How do you grip a surface where oily side chains lie right beside charged ones? A binder has to cover the hydrophobic patches without cutting nearby charges off from water or a partner. That is the problem posed by this site on a tetratricopeptide repeat protein from Clostridiaceae.

The target sequence, possibly one domain of the protein: MRFEQDYIKRVIDSIGKMCVAIVTSKNAIESNIEDNNYDMKISEDDLLEIMVKKYVDQGNINEAENIIFEAIKIHKTKKSYEIALDFYKHINDYSDEKLKELNFSREEIVDGLNEIKNTFR

The starting design, an 89-residue minibinder: SRRPSSGVFAFLSSIASPLNSPLEKLQSKLKKYKKKRDAGEDVGANDKKIKIAEKKIKISKNYHKEFVDLLLSDGFLDDVAEYLKIKSQ

Predicted starting complex, target first:
């Protein structure tokens, strides 16, 4: 079953509008939302880490690599460097056969690590 | 092999930013109001501001949780990628 394009747009619009309303409201906002200990700020590094883990879990390591380099072009941080290195260390533990099945290679690991090093120089 | 970026990270990052900034501002305000109340400054008024800020923080944290739940859901990242591909046509 295909995912609706309107759903993605509605989620984005809803989040944006609610964040603006929360900041600009002078009155208490009525809420049925239960208290929770969710103490999470979604930094760009947190987003990257979640997305990399998700793509790796799916076996889509080429896309995990793609979003690492996309994120690093936008924001070079100590954490994004660590995420990139951890990614390559993780997939380097795969067998040659597993890498080949995932359309990857040892050469691409070496090349990726060199490119990360050059990007953060 | 790597492909040209689909823009999924940049797109999702632009959604996360509106969630973080209001939460940070509210948490900073809450800390300030508590400091003033504890120092005896305008205790009743600061008590009201604390309660309002705490309610807004709960709502904001719930949206953060909803966003993370979406990121972790099956197919969401692929759907975002497809949405961006269609949008760019």

All structures and outcomes here are computed predictions, with no experimental measurements behind them. Each mutant carries replacements chosen by a script and is compared with the baseline, the best design so far.

## Mutant 1: Removing a hydroxyl

Problem: Binder Y63, in helix 2, rests against target M18. What does Y63→F do?

Solution: Predicted binding is weaker. The ring now meets target I22 instead, suggesting that the hydroxyl helps position it.

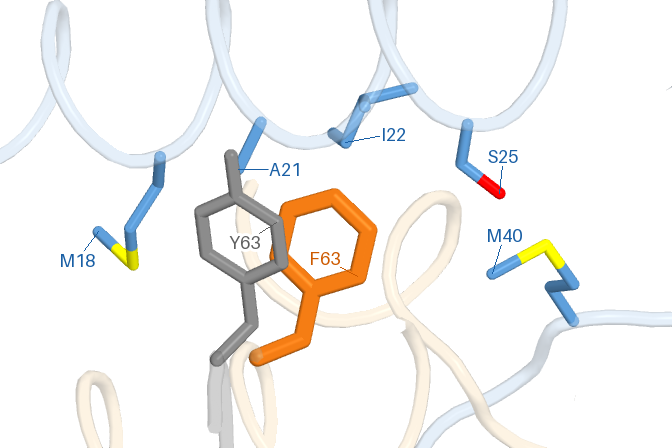
Y63→F near target M18 and I22, with the old binder overlaid on the new pose, the old side chain gray, the new one orange and target residues blue. Each close-up shows one of several predicted models, with close polar atoms joined by dashes; only those that persist from model to model count as bonds in the text.

## Mutant 2: Histidine and glutamates

Problem: Binder K56 hydrogen-bonds to the backbone of target S25, while the backbones of binder A10 and L72 bond to target E70 and K54. How do A10→H, K56→E and L72→E fare?

Solution: The mutant underperforms in silico. The backbone bonds at binder positions 10 and 72 survive, but E56 loses its hydrogen bond and the binder shifts. One likely factor is that glutamate cannot donate to a backbone carbonyl.

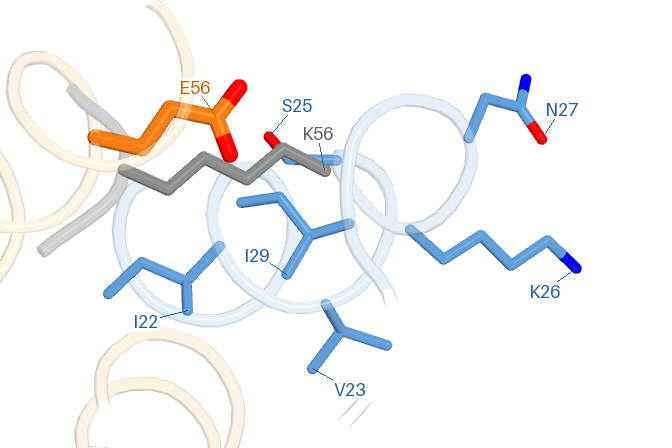
K56→E near target I22, S25 and I29.

## Mutant 3: Methionine in helix 3

Problem: Binder D79 lies against target F3. Does the oilier D79→M suit this spot?

Solution: It ranks worse. The methionine reaches target Y7 and I8, but contacts with target I12, C19 and I22 are lost elsewhere, perhaps outweighing the gain.

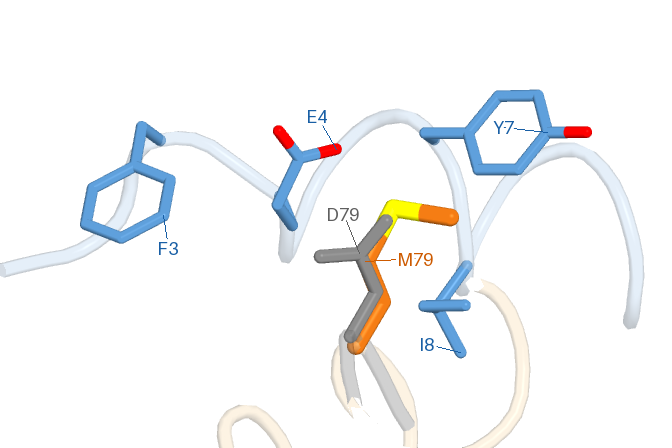
D79→M beside target F3, Y7 and I8.

## Mutant 4: Trading serines and valines

Problem: Binder S5 hydrogen-bonds to target E70, binder K56 bonds to target S25, and binder V80 grazes target I8. What follows from S5→V, K56→R and V80→S?

Solution: The set is predicted to diminish binding. R56 finds the backbone of target V23, but V5 and S80 have no lasting partners. Losing the serine's bond to E70 may contribute.

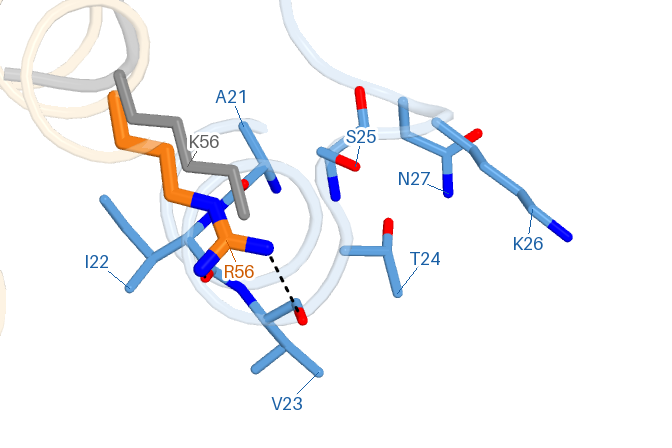
K56→R near target I22, V23 and S25.

## Mutant 5: A ring in helix 1

Problem: Binder L19 touches target I15 and C19, binder E24 pairs with target K41, and binder L72 bonds through its backbone to target K54. What about L19→F, E24→D and L72→M?

Solution: Predicted binding is far weaker. Those interactions all persist, and F19 adds target M18, so the contacts do not explain the drop.

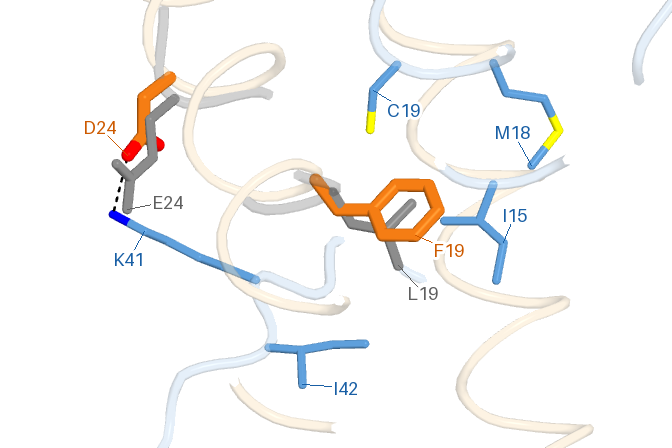
L19→F and E24→D with target I15, M18, C19 and K41.

## Mutant 6: Serine to leucine

Problem: Binder S13, in helix 1, hydrogen-bonds to target E44. Is S13→L worth giving up that bond?

Solution: It outperforms the baseline in silico and is carried forward. Leucine lies against target E44 and L47. Burying nonpolar surface probably pays more than a hydrogen bond for which water competes.

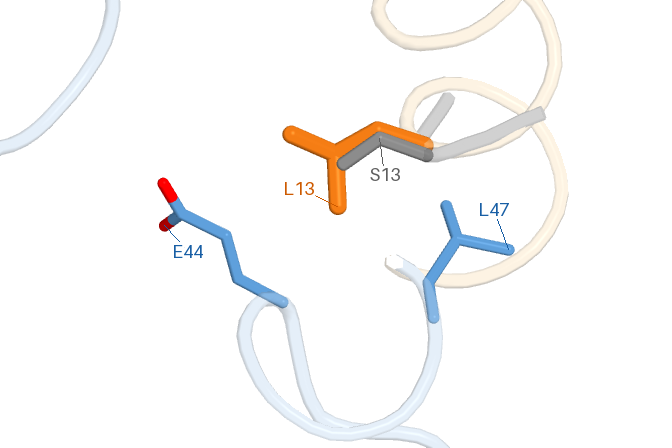
S13→L beside target E44 and L47.

## Mutant 7: Moving acids around

Problem: Binder I59 nestles among target I22, I29 and I33. Binder E24 pairs with target K41, and binder E82 skims target Q5. How do E24→S, I59→D and E82→D compare?

Solution: The combination is predicted to be harmful. The salt bridge disappears, D59 leaves the isoleucine cluster and the binder shifts. Placing a charge among oily side chains is a plausible cost.

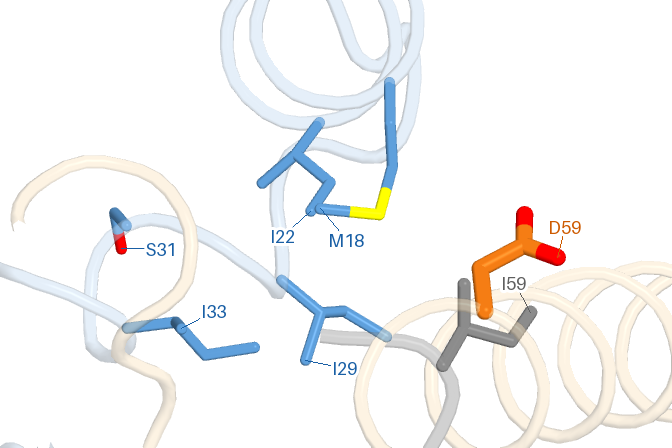
I59→D with target M18, I22, I29 and I33.

## Mutant 8: Proline out, glycine in

Problem: Binder P22, in helix 1, touches target C19 and V23. The backbone of binder R3 bonds to target N66, and binder K55 brushes target A28 and I29. What do R3→K, P22→T and K55→G do?

Solution: Predicted binding is stronger, and all three join the baseline. K3 keeps the backbone bond, T22 meets target C19 and I22, and G55 has no steady partner. Removing proline may relax the helix, though its effect is not isolated.

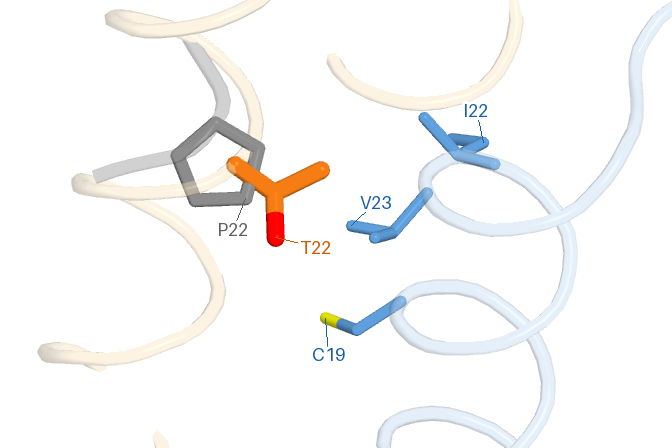
P22→T near target C19, I22 and V23.

## Mutant 9: An amide at position 12

Problem: Binder L12 sits against target L47 and M51. What happens with the polar replacement L12→N?

Solution: It is predicted to be harmless but brings no gain, so leucine stays. Asparagine is similar in size and keeps both neighbors, which may explain the tolerance.

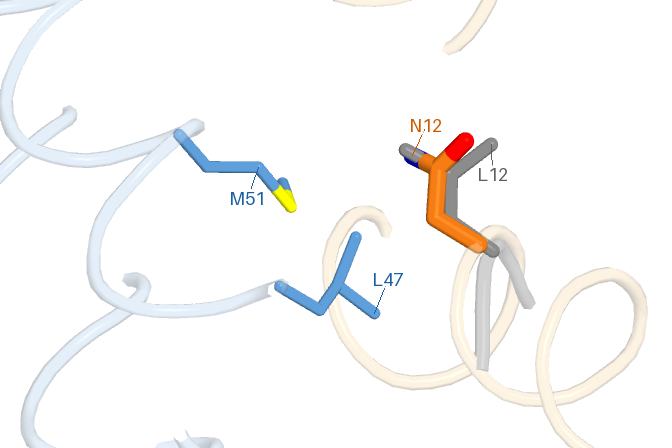
L12→N beside target L47 and M51.

## Mutant 10: Helices 2 and 3

Problem: Binder K56 now bonds to the backbones of target I22 and S25. Binder K65 touches target Y38, and binder Y83 covers target Q5 and I8. How do K56→Q, K65→W and Y83→M fare?

Solution: This mutant ranks worse. Q56 keeps the hydrogen bonds, but W65 loses Y38 and M83 loses I8. Reduced packing may be responsible.

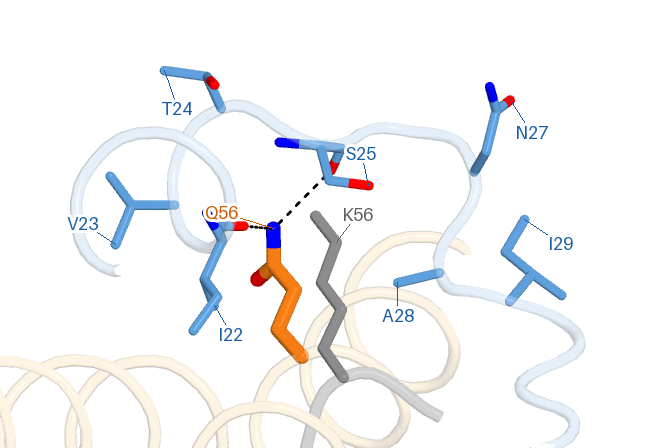
K56→Q near target I22, S25 and I29.

## Mutant 11: Aspartate at position 63

Problem: In this baseline, binder Y63 lies on target I15 and M18 and hydrogen-bonds to target S14. Binder K3 and K58 contact target N66 and D35, respectively. What comes of K3→P, K58→Q and Y63→D?

Solution: The mutant underperforms badly in silico. The binder shifts, P3 loses its backbone bond, Q58 leaves D35, and D63 hardly reaches the target. A short acid is probably a poor substitute for a ring on this oily patch.

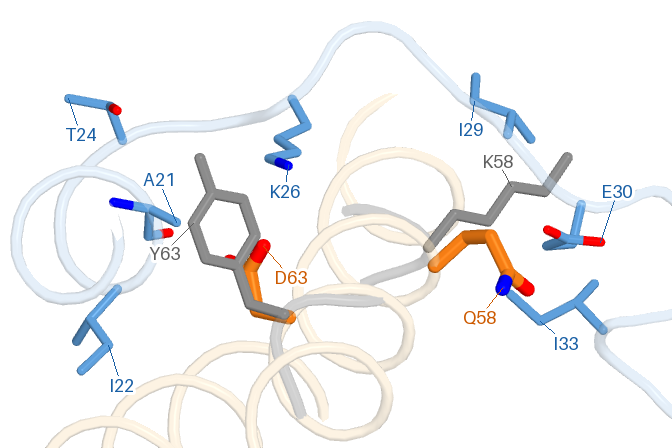
Y63→D and K58→Q near target A21, I22, E30 and I33, with the old binder overlaid on the new pose.

## Mutant 12: Valine and methionines

Problem: Binder K61 grazes target N36, binder Y63 covers target I15 and M18, and binder L77 meets target M51, K54 and Y55. What do K61→M, Y63→V and L77→M bring?

Solution: They are predicted to diminish binding sharply. M77 keeps its neighbors and M61 remains peripheral, but V63 moves to target I22 as the binder shifts. Losing tyrosine is again a likely factor.

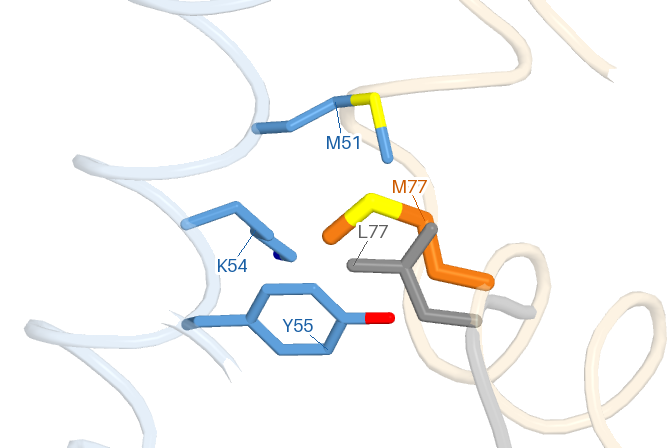
L77→M against target M51, K54 and Y55.

## Mutant 13: Tryptophans near the N-terminus

Problem: Binder F9 fills a pocket lined by target L47, L48, M51, A71 and I74. Binder R2 forms salt bridges with target E65 and E115, and binder G7 skims target E70. What about R2→W, G7→N and F9→W?

Solution: The mutant ranks far worse. W9 stays in the pocket, but the salt bridges vanish, as does the backbone bond from binder A10 to target E70. Lost charge pairing and extra bulk could both matter.

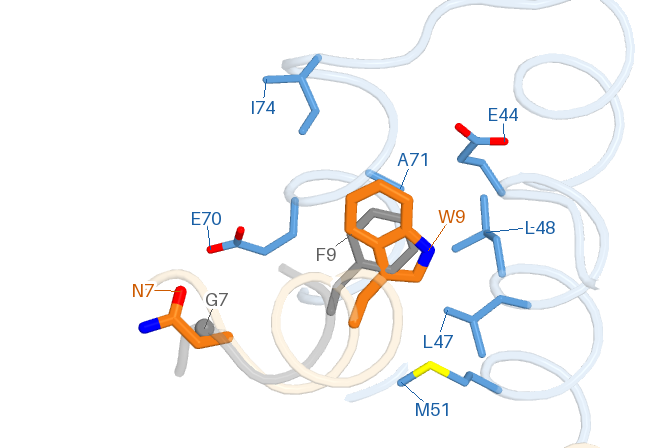
F9→W and G7→N with target L47, M51, E70 and I74.

## Mutant 14: Serine at position 24

Problem: Binder E24 forms a salt bridge with target K41. What does E24→S do alone?

Solution: Predicted binding is about the same, and the baseline stands. Serine makes no lasting contact, so the bridge seems dispensable. In hindsight, this points toward I59→D in mutant 7, though E82→D is not ruled out.

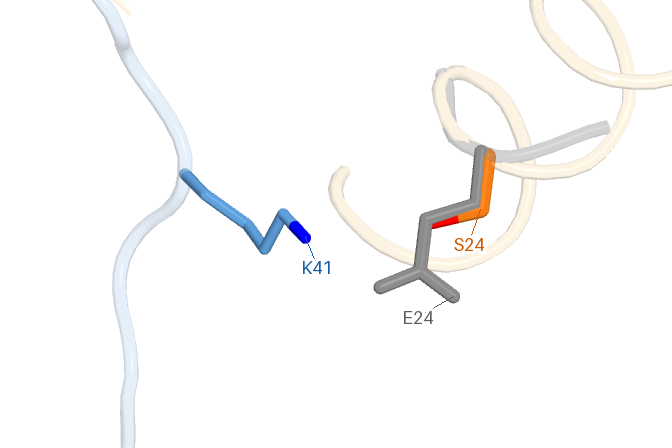
E24→S beside target K41.

## Mutant 15: Adding hydroxyls

Problem: Binder F9 occupies its pocket, binder L70 touches target F3 and V11, and the backbone of binder L72 bonds to target K54. How do F9→Y, L70→Y and L72→V fare?

Solution: Together they are predicted to be very harmful. Y9 gains a bond to the backbone of target E44, Y70 loses F3, and V72 keeps its bond. Burying a hydroxyl may cost more than the new bond repays, but the other replacements could share the blame.

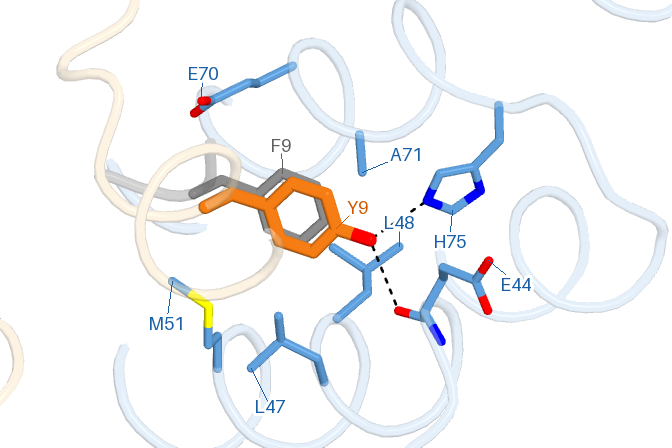
F9→Y among target E44, L47, L48 and M51.

## Mutant 16: A charge reversal in helix 2

Problem: Binder P18 brushes target C19, binder E54 has no steady partner, and binder H64 rests on target Y38 and I42. What follows from P18→Q, E54→K and H64→T?

Solution: The trio is predicted to boost binding and enters the baseline. K54 forms a salt bridge with target E34, T64 settles against target M40 and I42, and Q18 stays peripheral. Charge pairing and a helix relieved of proline may both help.

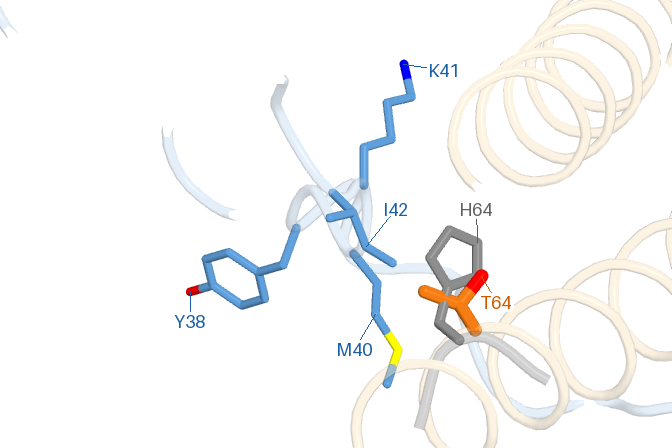
H64→T near target Y38, M40 and I42.

## Mutant 17: Revisiting positions 54 and 55

Problem: Binder N20 bonds to the backbone of target I42, binder K54 pairs with target E34, and binder G55 skims target I29 and S31. What do N20→Q, K54→E and G55→K do?

Solution: The mutant underperforms in silico. Q20 loses the hydrogen bond, E54 loses the salt bridge, and K55 makes only glancing contact. Either loss could contribute.

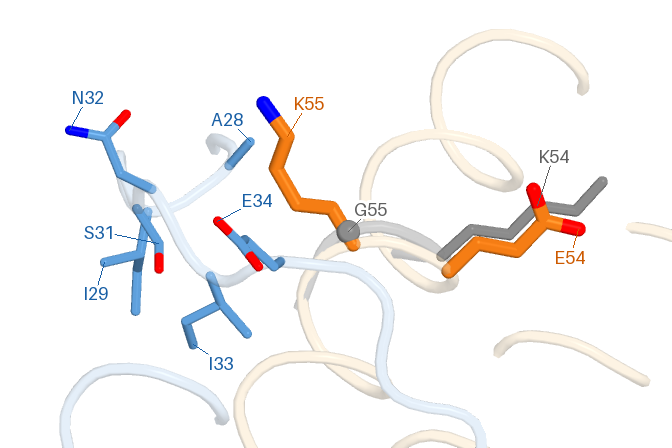
K54→E and G55→K near target I29, S31 and E34.

## Mutant 18: Arginine at position 63

Problem: Binder L12 touches target L47 and M51, binder Y63 covers target I15 and M18, and binder T64 meets target M40 and I42. How do L12→Q, Y63→R and T64→V compare?

Solution: Predicted binding is much weaker. Q12 and V64 keep their neighbors, but R63 finds no stable contact and the binder shifts. The missing tyrosine is the likeliest cause.

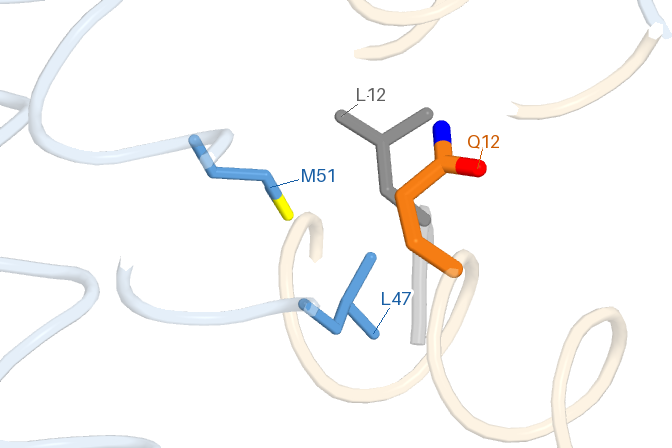
L12→Q beside target L47 and M51.

## What this target wants

The best design is mutant 16, which ranks far better than the start. It carries R3→K, S13→L, P18→Q, P22→T, E54→K, K55→G and H64→T.

Its sequence: SRKPSSGVFAFLLSIASQLNSTLEKLQSKLKKYKKKRDAGEDVGANDKKIKIAKGKIKISKNYTKEFVDLLLSDGFLDDVAEYLKIKSQ

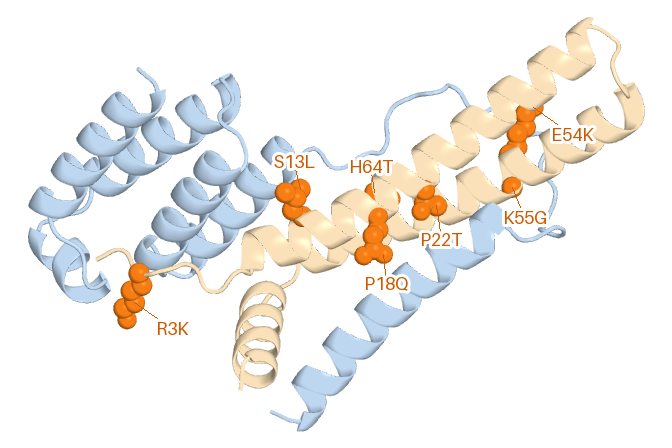
The final complex, with the target pale blue, the binder pale orange and side chains that differ from the start as orange spheres.

The predictions favor a broad hydrophobic face. On the binder, that means phenylalanine at 9 in the pocket around target L48 and M51, leucine at 13 beside target L47, isoleucine at 59 against target I22, and tyrosine at 63 over target I15 and M18. Single replacements support the choices at 13 and 63, while the others are inferred from combinations.

Around that face, the favored designs pair binder R2 and K54 with target glutamates, and use binder S5, N20 and K56 for hydrogen bonds. They also have glutamine at 18 and threonine at 22 in place of helix prolines, plus threonine at 64, though each arrives as part of a group. There is some freedom too: binder position 12 tolerates asparagine, and 24 tolerates serine.

The predictions argue against replacing binder Y63, since every mutant that does so ranks worse, and against methionine at 79. More tentatively, they disfavor a larger or more polar ring at 9, an acid at 56 or 59, and removing the positive charge at 2.